Changes to a minibinder against a Lactobacillus DUF3990 protein

The site on this Lactobacillus DUF3990 domain-containing protein mixes lysines and arginines with aromatic side chains and polar loops. A binder must accommodate charged, oily and hydrogen-bonding groups on one surface, here with a helical chain of 71 residues. All structures and binding effects described are computed, not measured.

Target sequence: MTINLNHSFRRYNSAGGIMLSCKSKSNNFYKNNKYWYHGTTLNAAKSILKNGIDPLFAKKHLPSNTYDFGPAFYLTSNKSQAIKWAVRKSSLGLYNLDPAIVIINMKNILTGLGKEFPEMDENWARFVLNNRLGYKQLDSLEYVYGCIADGSLTSAVTKYKENKDFASFKKSVYNKHYETSYDQLALISESLCKQITVDRIKIVRCKYNG

Starting binder: SVDFSLYDADDLREIGDKFIGRYFPESEQKALEKEIDALGDDERALAAMLDDLVERSGQSEAALRAIMAEF

This is the structural model for those sequences.
């Protein structure tokens, strides 16, 4: 039997609203998904391959309120998403750096306490907002999987800090810019990350010689 | 149809594993992943396996192309 659970849809209710979703088609998709990707610079990818994954790096180098799911090591199941972010990250400095992806086999790794947000809904919006406000997560939380927030959500959080209007914040998180396949897996637990062996790294480049 | 020639063996195995995880029952996934792993770097065999997975799952080529777009 074939079940198509990967559709996102938009729906007007009687009030005329549109509901956006990055909905995964399987409640266990992320636990069964084998390969995950981290887009970065080649030098950072080499460091990760040599030294392993350090989720505490985010805590040491950036404020906790800069992350949708809190300080963590962030992965995506979408390889093209990781490639785009590798290119973006590699073009931010004084010199164009080589973009790379880190490829990680996560099969049978996600066994601890986790949270899942398959939709850009109220629960997701509150969780993201609380993290961007700097509220602490549960000490036992090891990972978070869910929809990705980007540029528009950062603006919405800034406005919320000024006006404290969650209804307006919630309305603004219904953003038409994201594909339903875009996702993120935040690895929070140091013990979880120590179980992970980087499978390989690849330099990002065009497949054509042109 | 999908142009497999733009994808290396790593991509084709990863596409296959993602297709398996999305469209096959959990009880079948380990065996199917072993079938893919056994093909190694044989790009022609991997491409044929992807076509076979579409047929065995009852999905369309559109479902496979949607996954390949993530690569």
């Amino acid at each position: 039997m074939t079940i198509n659970l990967n559709h996102s849809f938009r729906r007007y209710n009687s009030a005329g609203g549109i509901m956006l979703s990055c909905k995964s088609k399987s409640n266990n998709f992320y636990k069964n998904n084998k390969y995950w990707y981290h887009g970065t610079t080649l030098n950072a990818a080499k460091s990760i391959l040599k030294n392993g994954i350090d989720p505490l790096f985010a805590k040491k180098h950036l404020p906790s309120n800069t992350y949708d799911f809190g300080p963590a090591f962030y992965l995506t199941s979408n390889k093209s998403q990781a490639i785009k972010w590798a290119v973006r990250k590699s073009s931010l400095g004084l010199y164009n750096l080589d973009p790379a992806i880190v490829i990680i086999n996560m099969k049978n790794i996600l066994t601890g306490l986790g949270k899942e947000f398959p939709e850009m809904d109220e629960n997701w919006a509150r969780f993201v907002l609380n993290n961007r406000l700097g509220y602490k997560q549960l000490d036992s939380l090891e990972y978070v999987y869910g929809c990705i927030a980007d540029g528009s959500l950062t603006s919405a959080v800034t406005k919320y800090k000024e006006n404290k209007d969650f209804a307006s914040f919630k309305k603004s998180v219904y953003n038409k810019h994201y594909e339903t396949s875009y996702d993120q897996l935040a690895l929070i637990s140091e013990s979880l990350c120590k179980q992970i062996t980087v499978d390989r790294i690849k330099i990002v480049r065009c497949k054509y010689n042109g | 149809s999908v142009d497999f020639s733009l994808y290396d063996a790593d991509d084709l195995r990863e596409i296959g594993d993602k297709f398996i995880g999305r469209y096959f029952p959990e009880s079948e996934q380990k065996a199917l992943e072993k079938e893919i792993d056994a093909l190694g770097d044989d790009e022609r065999a991997l491409a044929a396996m992807l076509d076979d997975l579409v047929e065995r799952s009852g999905q369309s080529e559109a479902a496979l192309r949607a996954i390949m777009a993530e690569f």

Each round alters binder residues in the running best, which is replaced only when a variant improves on it.

Round 1 makes I67V+E70Q in helix 4. I67 has no steady target contact, while E70 lies against target N78 and S181 and forms backbone hydrogen bonds with K79 and S80. The variant is predicted to bind better and becomes the running best. Q70 keeps the N78 contact and backbone-to-backbone bonds, V67 stays clear of the target, and binder R22 and Q29 gain contacts with target F29 and N32, respectively. Position 70 seems not to need a charge, though neither change can be credited alone.

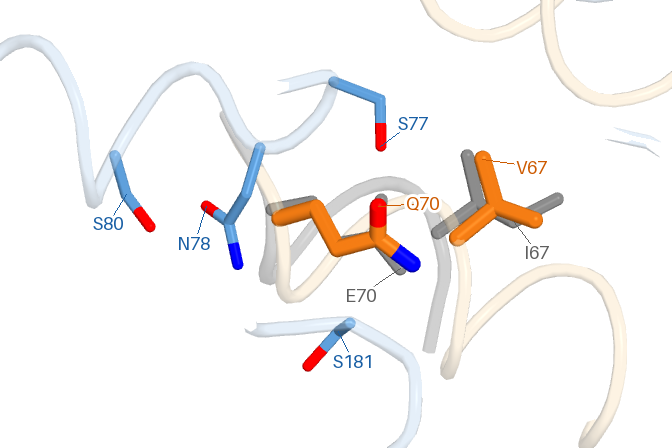
I67V+E70Q near target S77, N78, S80 and S181, with old side chains gray, new ones orange and target residues blue. Each close-up shows one of several predicted models, with close polar atoms joined by dashes; the description keeps to bonds found in a majority of the models.

Round 2 makes E33F+K34R in helix 2. E33 forms a salt bridge with target K107, and binder K34 has no lasting contact. The variant is predicted to be affinity-lowering and is dropped. The pose shifts, F33 only grazes target N32, and binder Q29 loses its hydrogen bond to K107. A phenyl ring cannot replace a carboxylate opposite lysine, which may explain the loss.

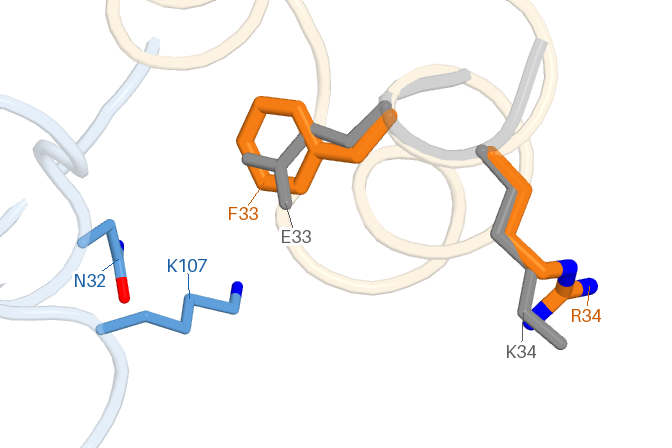
E33F+K34R with target N32 and K107, the two binders superposed.

Round 3 makes K18A+Q29N. K18, in helix 1, hydrogen-bonds to target S77, and Q29, in helix 2, touches N32 and hydrogen-bonds to K107. Applied to this binder, the pair is predicted to be strongly detrimental and is rejected. No reliable binding arrangement emerges. Alanine has no side-chain donor and asparagine has a shorter reach, so both polar links may suffer.

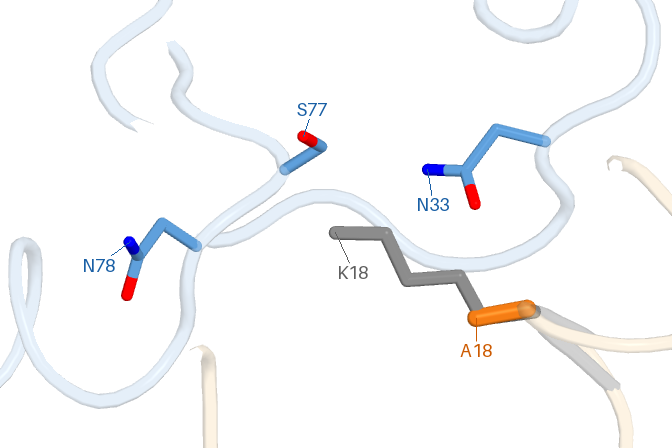
K18A with target N33, S77 and N78, the two binders superposed.

Round 4 makes K18Q alone, replacing the lysine that bonds to target S77. Relative to the running best, it is expected to benefit binding and is carried forward. Q18 keeps the bond to the S77 backbone and rests against target F29. The pose shifts, bringing binder L6 to target H7 and R11 while breaking the salt bridge from D8 to target K202. A neutral donor plausibly suits this lysine-rich site better than another positive charge.

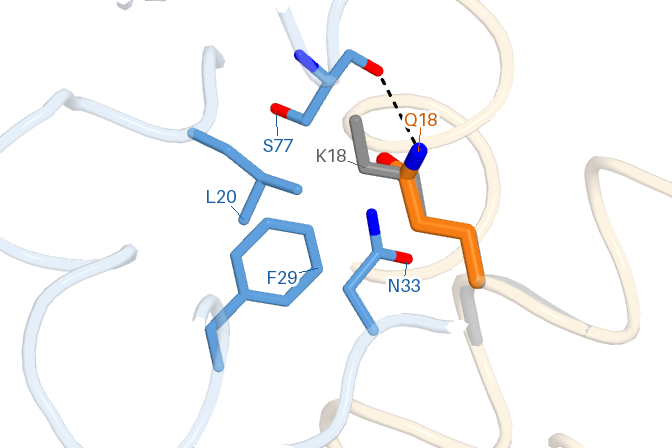
K18Q with target L20, F29, N33 and S77, the two binders superposed.

Round 5 makes L6G+Q18R+E33D. L6, in the opening loop, contacts target H7 and R11, Q18 meets F29 and S77, and E33 pairs with K107. The variant is predicted to leave the binder far less able to bind and is discarded. R18 adds hydrogen bonds to target N33 and Y35, but in the shifted pose G6 loses the leucine's contacts and the shorter D33 has no stable partner. These losses, or the restored positive charge, may outweigh the new bonds.

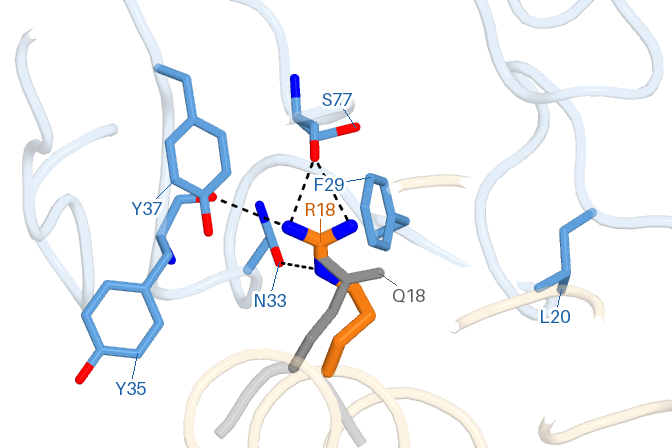
Q18R with target L20, F29, N33, Y35, Y37 and S77.

Round 6 makes A66R in helix 4, where the alanine sits against target I18 and L20. The change is predicted to be sharply affinity-lowering and is not kept. R66 finds no steady contact, and binder L6 loses its contacts with target H7 and R11 as the pose moves. A long, charged side chain probably fits poorly where a methyl group meets an oily patch.

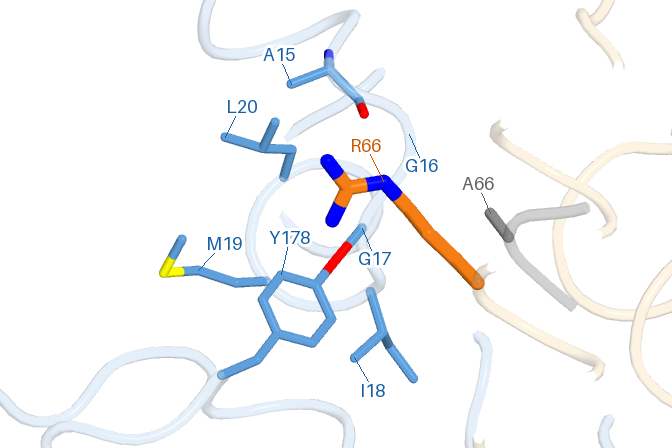
A66R beside target A15 to L20 and Y178.

Round 7 makes I36V+D37E in helix 2. I36 has no regular target contact, and D37 only brushes target K34. Applied together, the changes are predicted to harm binding greatly and are dropped. Neither new residue holds a contact, the pose shifts, and binder E14 loses its hydrogen bond to target Y37. The local contacts do not explain so large an effect.

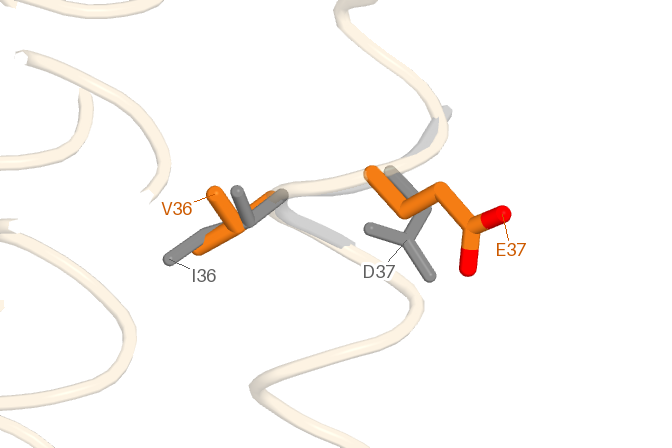
I36V+D37E with the two binders superposed and no target residue close enough to draw.

Round 8 makes G21A+Y23F in helix 1. G21 lies at the margin of target N28 and N32, and Y23 at the margin of L20. Relative to the running best, the pair is expected to be highly detrimental and is rejected. The complex cannot be modelled with confidence, and such faint original contacts offer no clear reason.

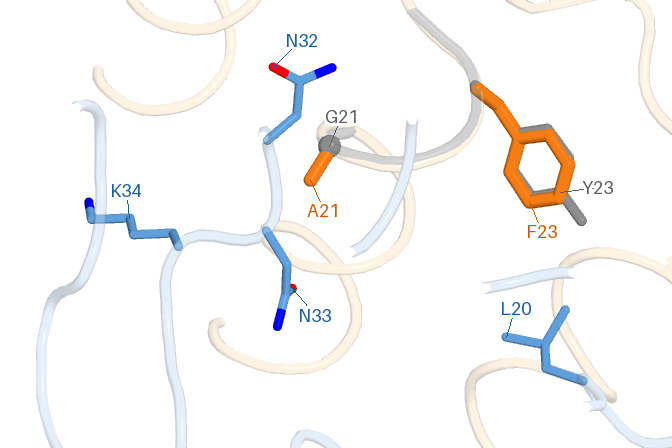
G21A+Y23F with target L20, N32, N33 and K34, the two binders superposed.

Round 9 makes G21A+L39A+R44E. G21 again starts at the edge of target N28 and N32, while L39 in helix 2 and R44 in helix 3 have no steady contacts. The variant is predicted to bind better and becomes the running best. In a shifted pose, A21 settles against target F29 and N33, and binder D8 regains K202, although L6 loses its bonds to target H7 and R11. Alanine may fill a small gap and steady the helix, while E44, though not in contact, makes the binder more negative. The credit cannot be divided, but the result casts suspicion on Y23F in round 8.

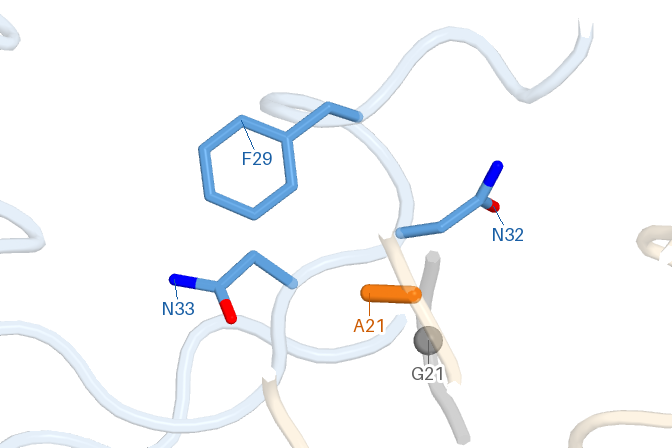
G21A with target F29, N32 and N33.

Round 10 makes E14F+D17N+A62L. In helix 1, E14 lies against target Y35 and Y37, hydrogen-bonds to Y37 and forms salt bridges with K79 and R200, while D17 touches target K34. A62, in helix 4, meets target I18. The variant is predicted to be strongly affinity-lowering and is discarded. It yields no dependable pose. Phenylalanine can supply none of the glutamate's polar interactions, a likely cause, though the other changes may contribute.

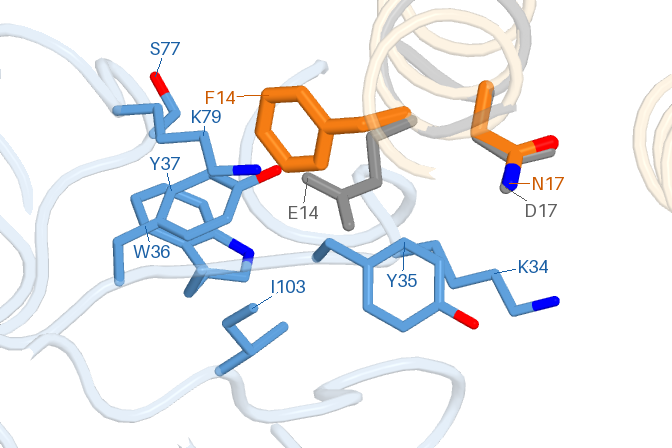
E14F+D17N with target K34, Y35, Y37 and K79, the two binders superposed.

Round 11 makes D8W+D10Q+E33Y. D8, in the opening loop, and D10, in helix 1, both pair with target K202, and E33 pairs with K107. Applied to this binder, the set is predicted to be very damaging and is not kept. The binder's placement becomes uncertain, plausibly because both lysines lose their acidic partners.

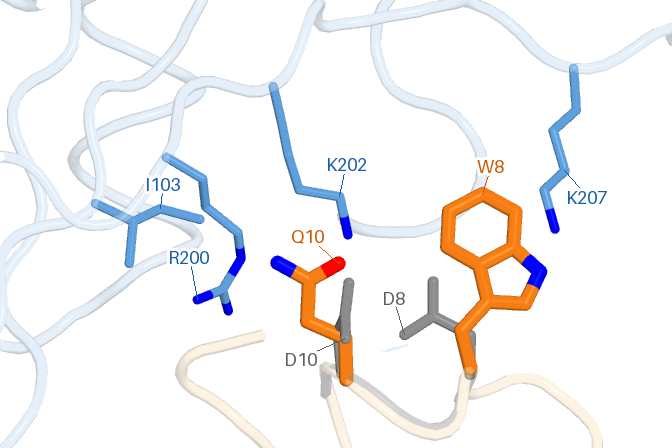
D8W+D10Q with target I103, R200, K202 and K207, the two binders superposed.

Round 12 makes D41S, at a loop position with no lasting target contact. Relative to the running best, it is expected to impair binding severely and is dropped. No trustworthy complex results, which the contacts do not explain. The aspartate might stabilize the start of helix 3 or contribute useful negative charge.

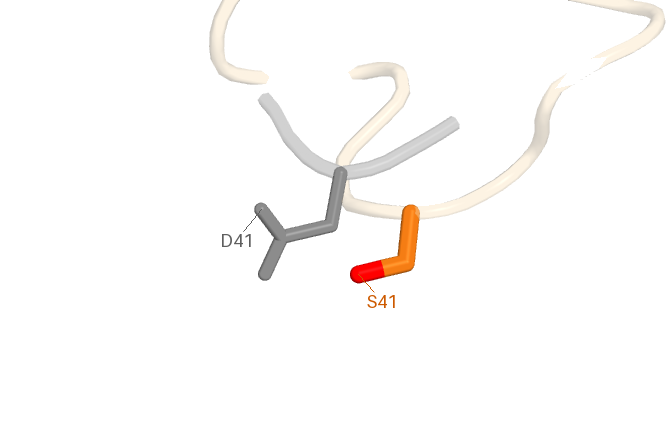
D41S, with no target residue close enough to draw.

Round 13 makes E14Q+D17Y+Q70I. E14 engages target Y35, Y37, K79 and R200, and D17 touches K34. Q70 lies against target L20 and N78, with backbone bonds to K79 and S80. The variant is predicted to be far less able to bind and is rejected. Its pose is unresolved. Glutamine keeps the shape of E14 without its charge, so lost salt bridges are again a possible cause, although the change is not isolated.

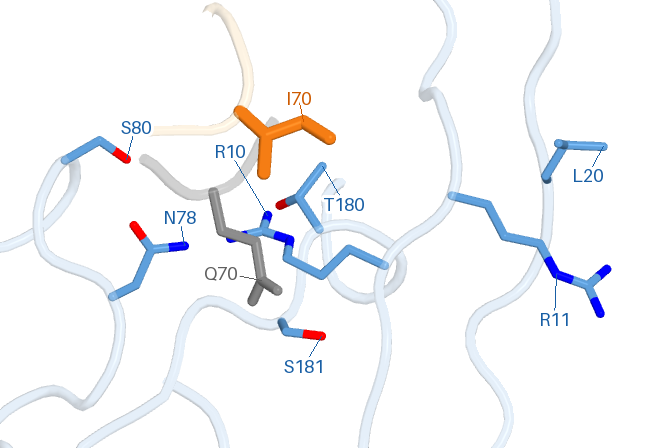
Q70I with target R10, L20, N78, S80 and S181.

Round 14 makes D8T+A62L, altering the partners of target K202 and I18, respectively. The variant is predicted to lower affinity greatly and is set aside. Again the binder cannot be placed reliably. Threonine cannot form the salt bridge, and leucine, also present in round 10, may crowd target I18.

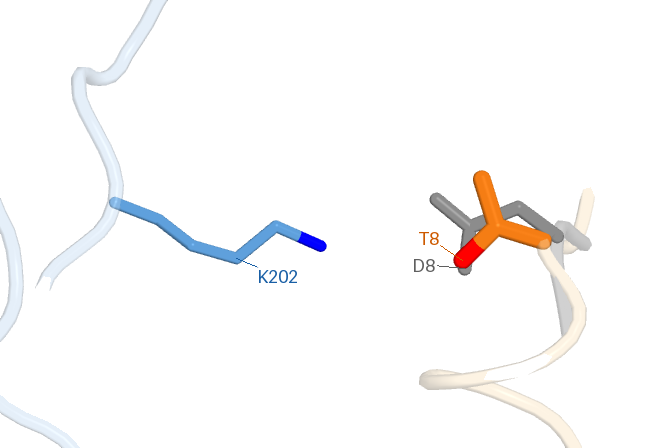
D8T with target K202, the two binders superposed.

Round 15 makes D11S+F24A+E26R. D11, in helix 1, pairs with target K79, loop residue F24 has no steady contact, and E26, in helix 2, hydrogen-bonds to target N32. Applied together, these are predicted to be highly detrimental and are discarded. No convincing arrangement is found. The variant loses negative charge facing a basic site, and removing the F24 ring might also loosen the binder's fold.

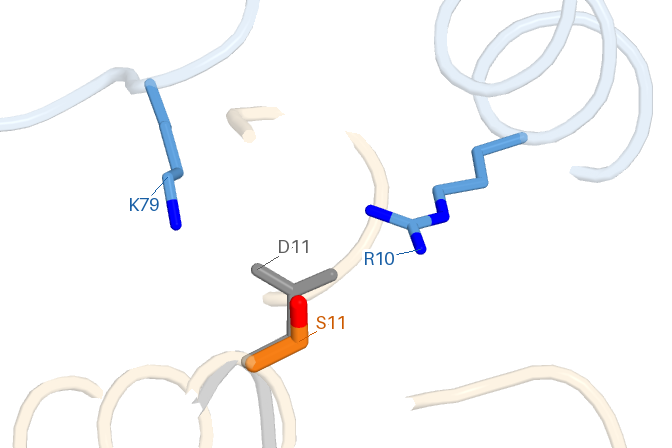
D11S with target R10 and K79, the two binders superposed.

Round 16 makes D37K+A69Y+Q70L. D37 now forms a salt bridge with target K34. In helix 4, A69 skims target R10 and S80, and Q70 contacts L20 and N78 to S80. Relative to the running best, the variant is expected to bind far worse and is dropped. It adopts a different pose, with Y69 against target K89 and L92, L70 against L62, and K37 near the like charge of K159. Charge reversal or the new hydrophobic groups may disfavor the original site.

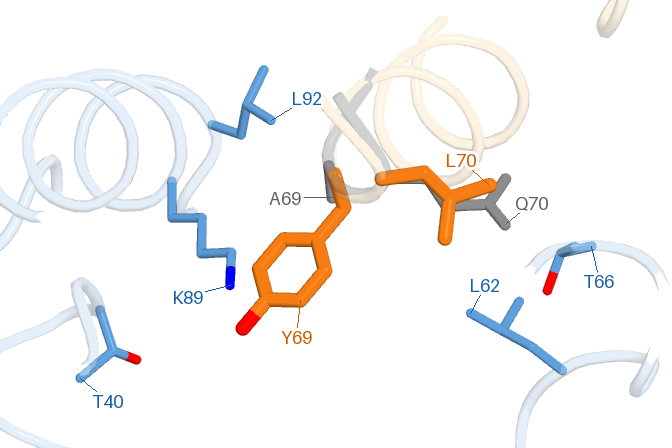
A69Y+Q70L with target T40, L62, T66, K89 and L92, the two binders superposed.

The overall best is the round 9 design, carrying K18Q+G21A+L39A+R44E+I67V+E70Q. It is predicted to bind far better than the start, with a confidently modelled interface.

Final binder: SVDFSLYDADDLREIGDQFIARYFPESEQKALEKEIDAAGDDEEALAAMLDDLVERSGQSEAALRAVMAQF

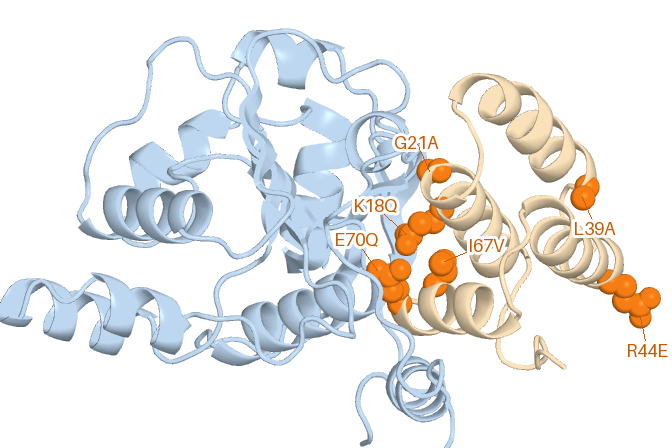
The final complex, with the target pale blue, the binder pale orange and side chains that differ from the start as orange spheres.

The predictions favor a binder that answers this target's positive charges with acids: D8 and D10 for target K202, D11 for K79, E33 for K107 and D37 for K34. Binder E14 appears central, linking target K79 and R200 while lying against Y35 and Y37. Near target F29, they favor neutral glutamine at binder position 18, which also bonds to the S77 backbone, and a small alanine at 21. Helix 4 appears to need compact nonpolar residues at 62, 66 and 67 against target I18 and L20, with glutamine at 70 beside the backbone bonds to K79 and S80.

The predictions argue against removing those acids, placing a positive charge at binder position 18 or 66, or adding bulk along this face of helix 4. Most of these preferences are inferred from combined changes, with only K18Q, A66R and D41S tested alone. The last of these warns that even a residue without target contacts may need to be preserved.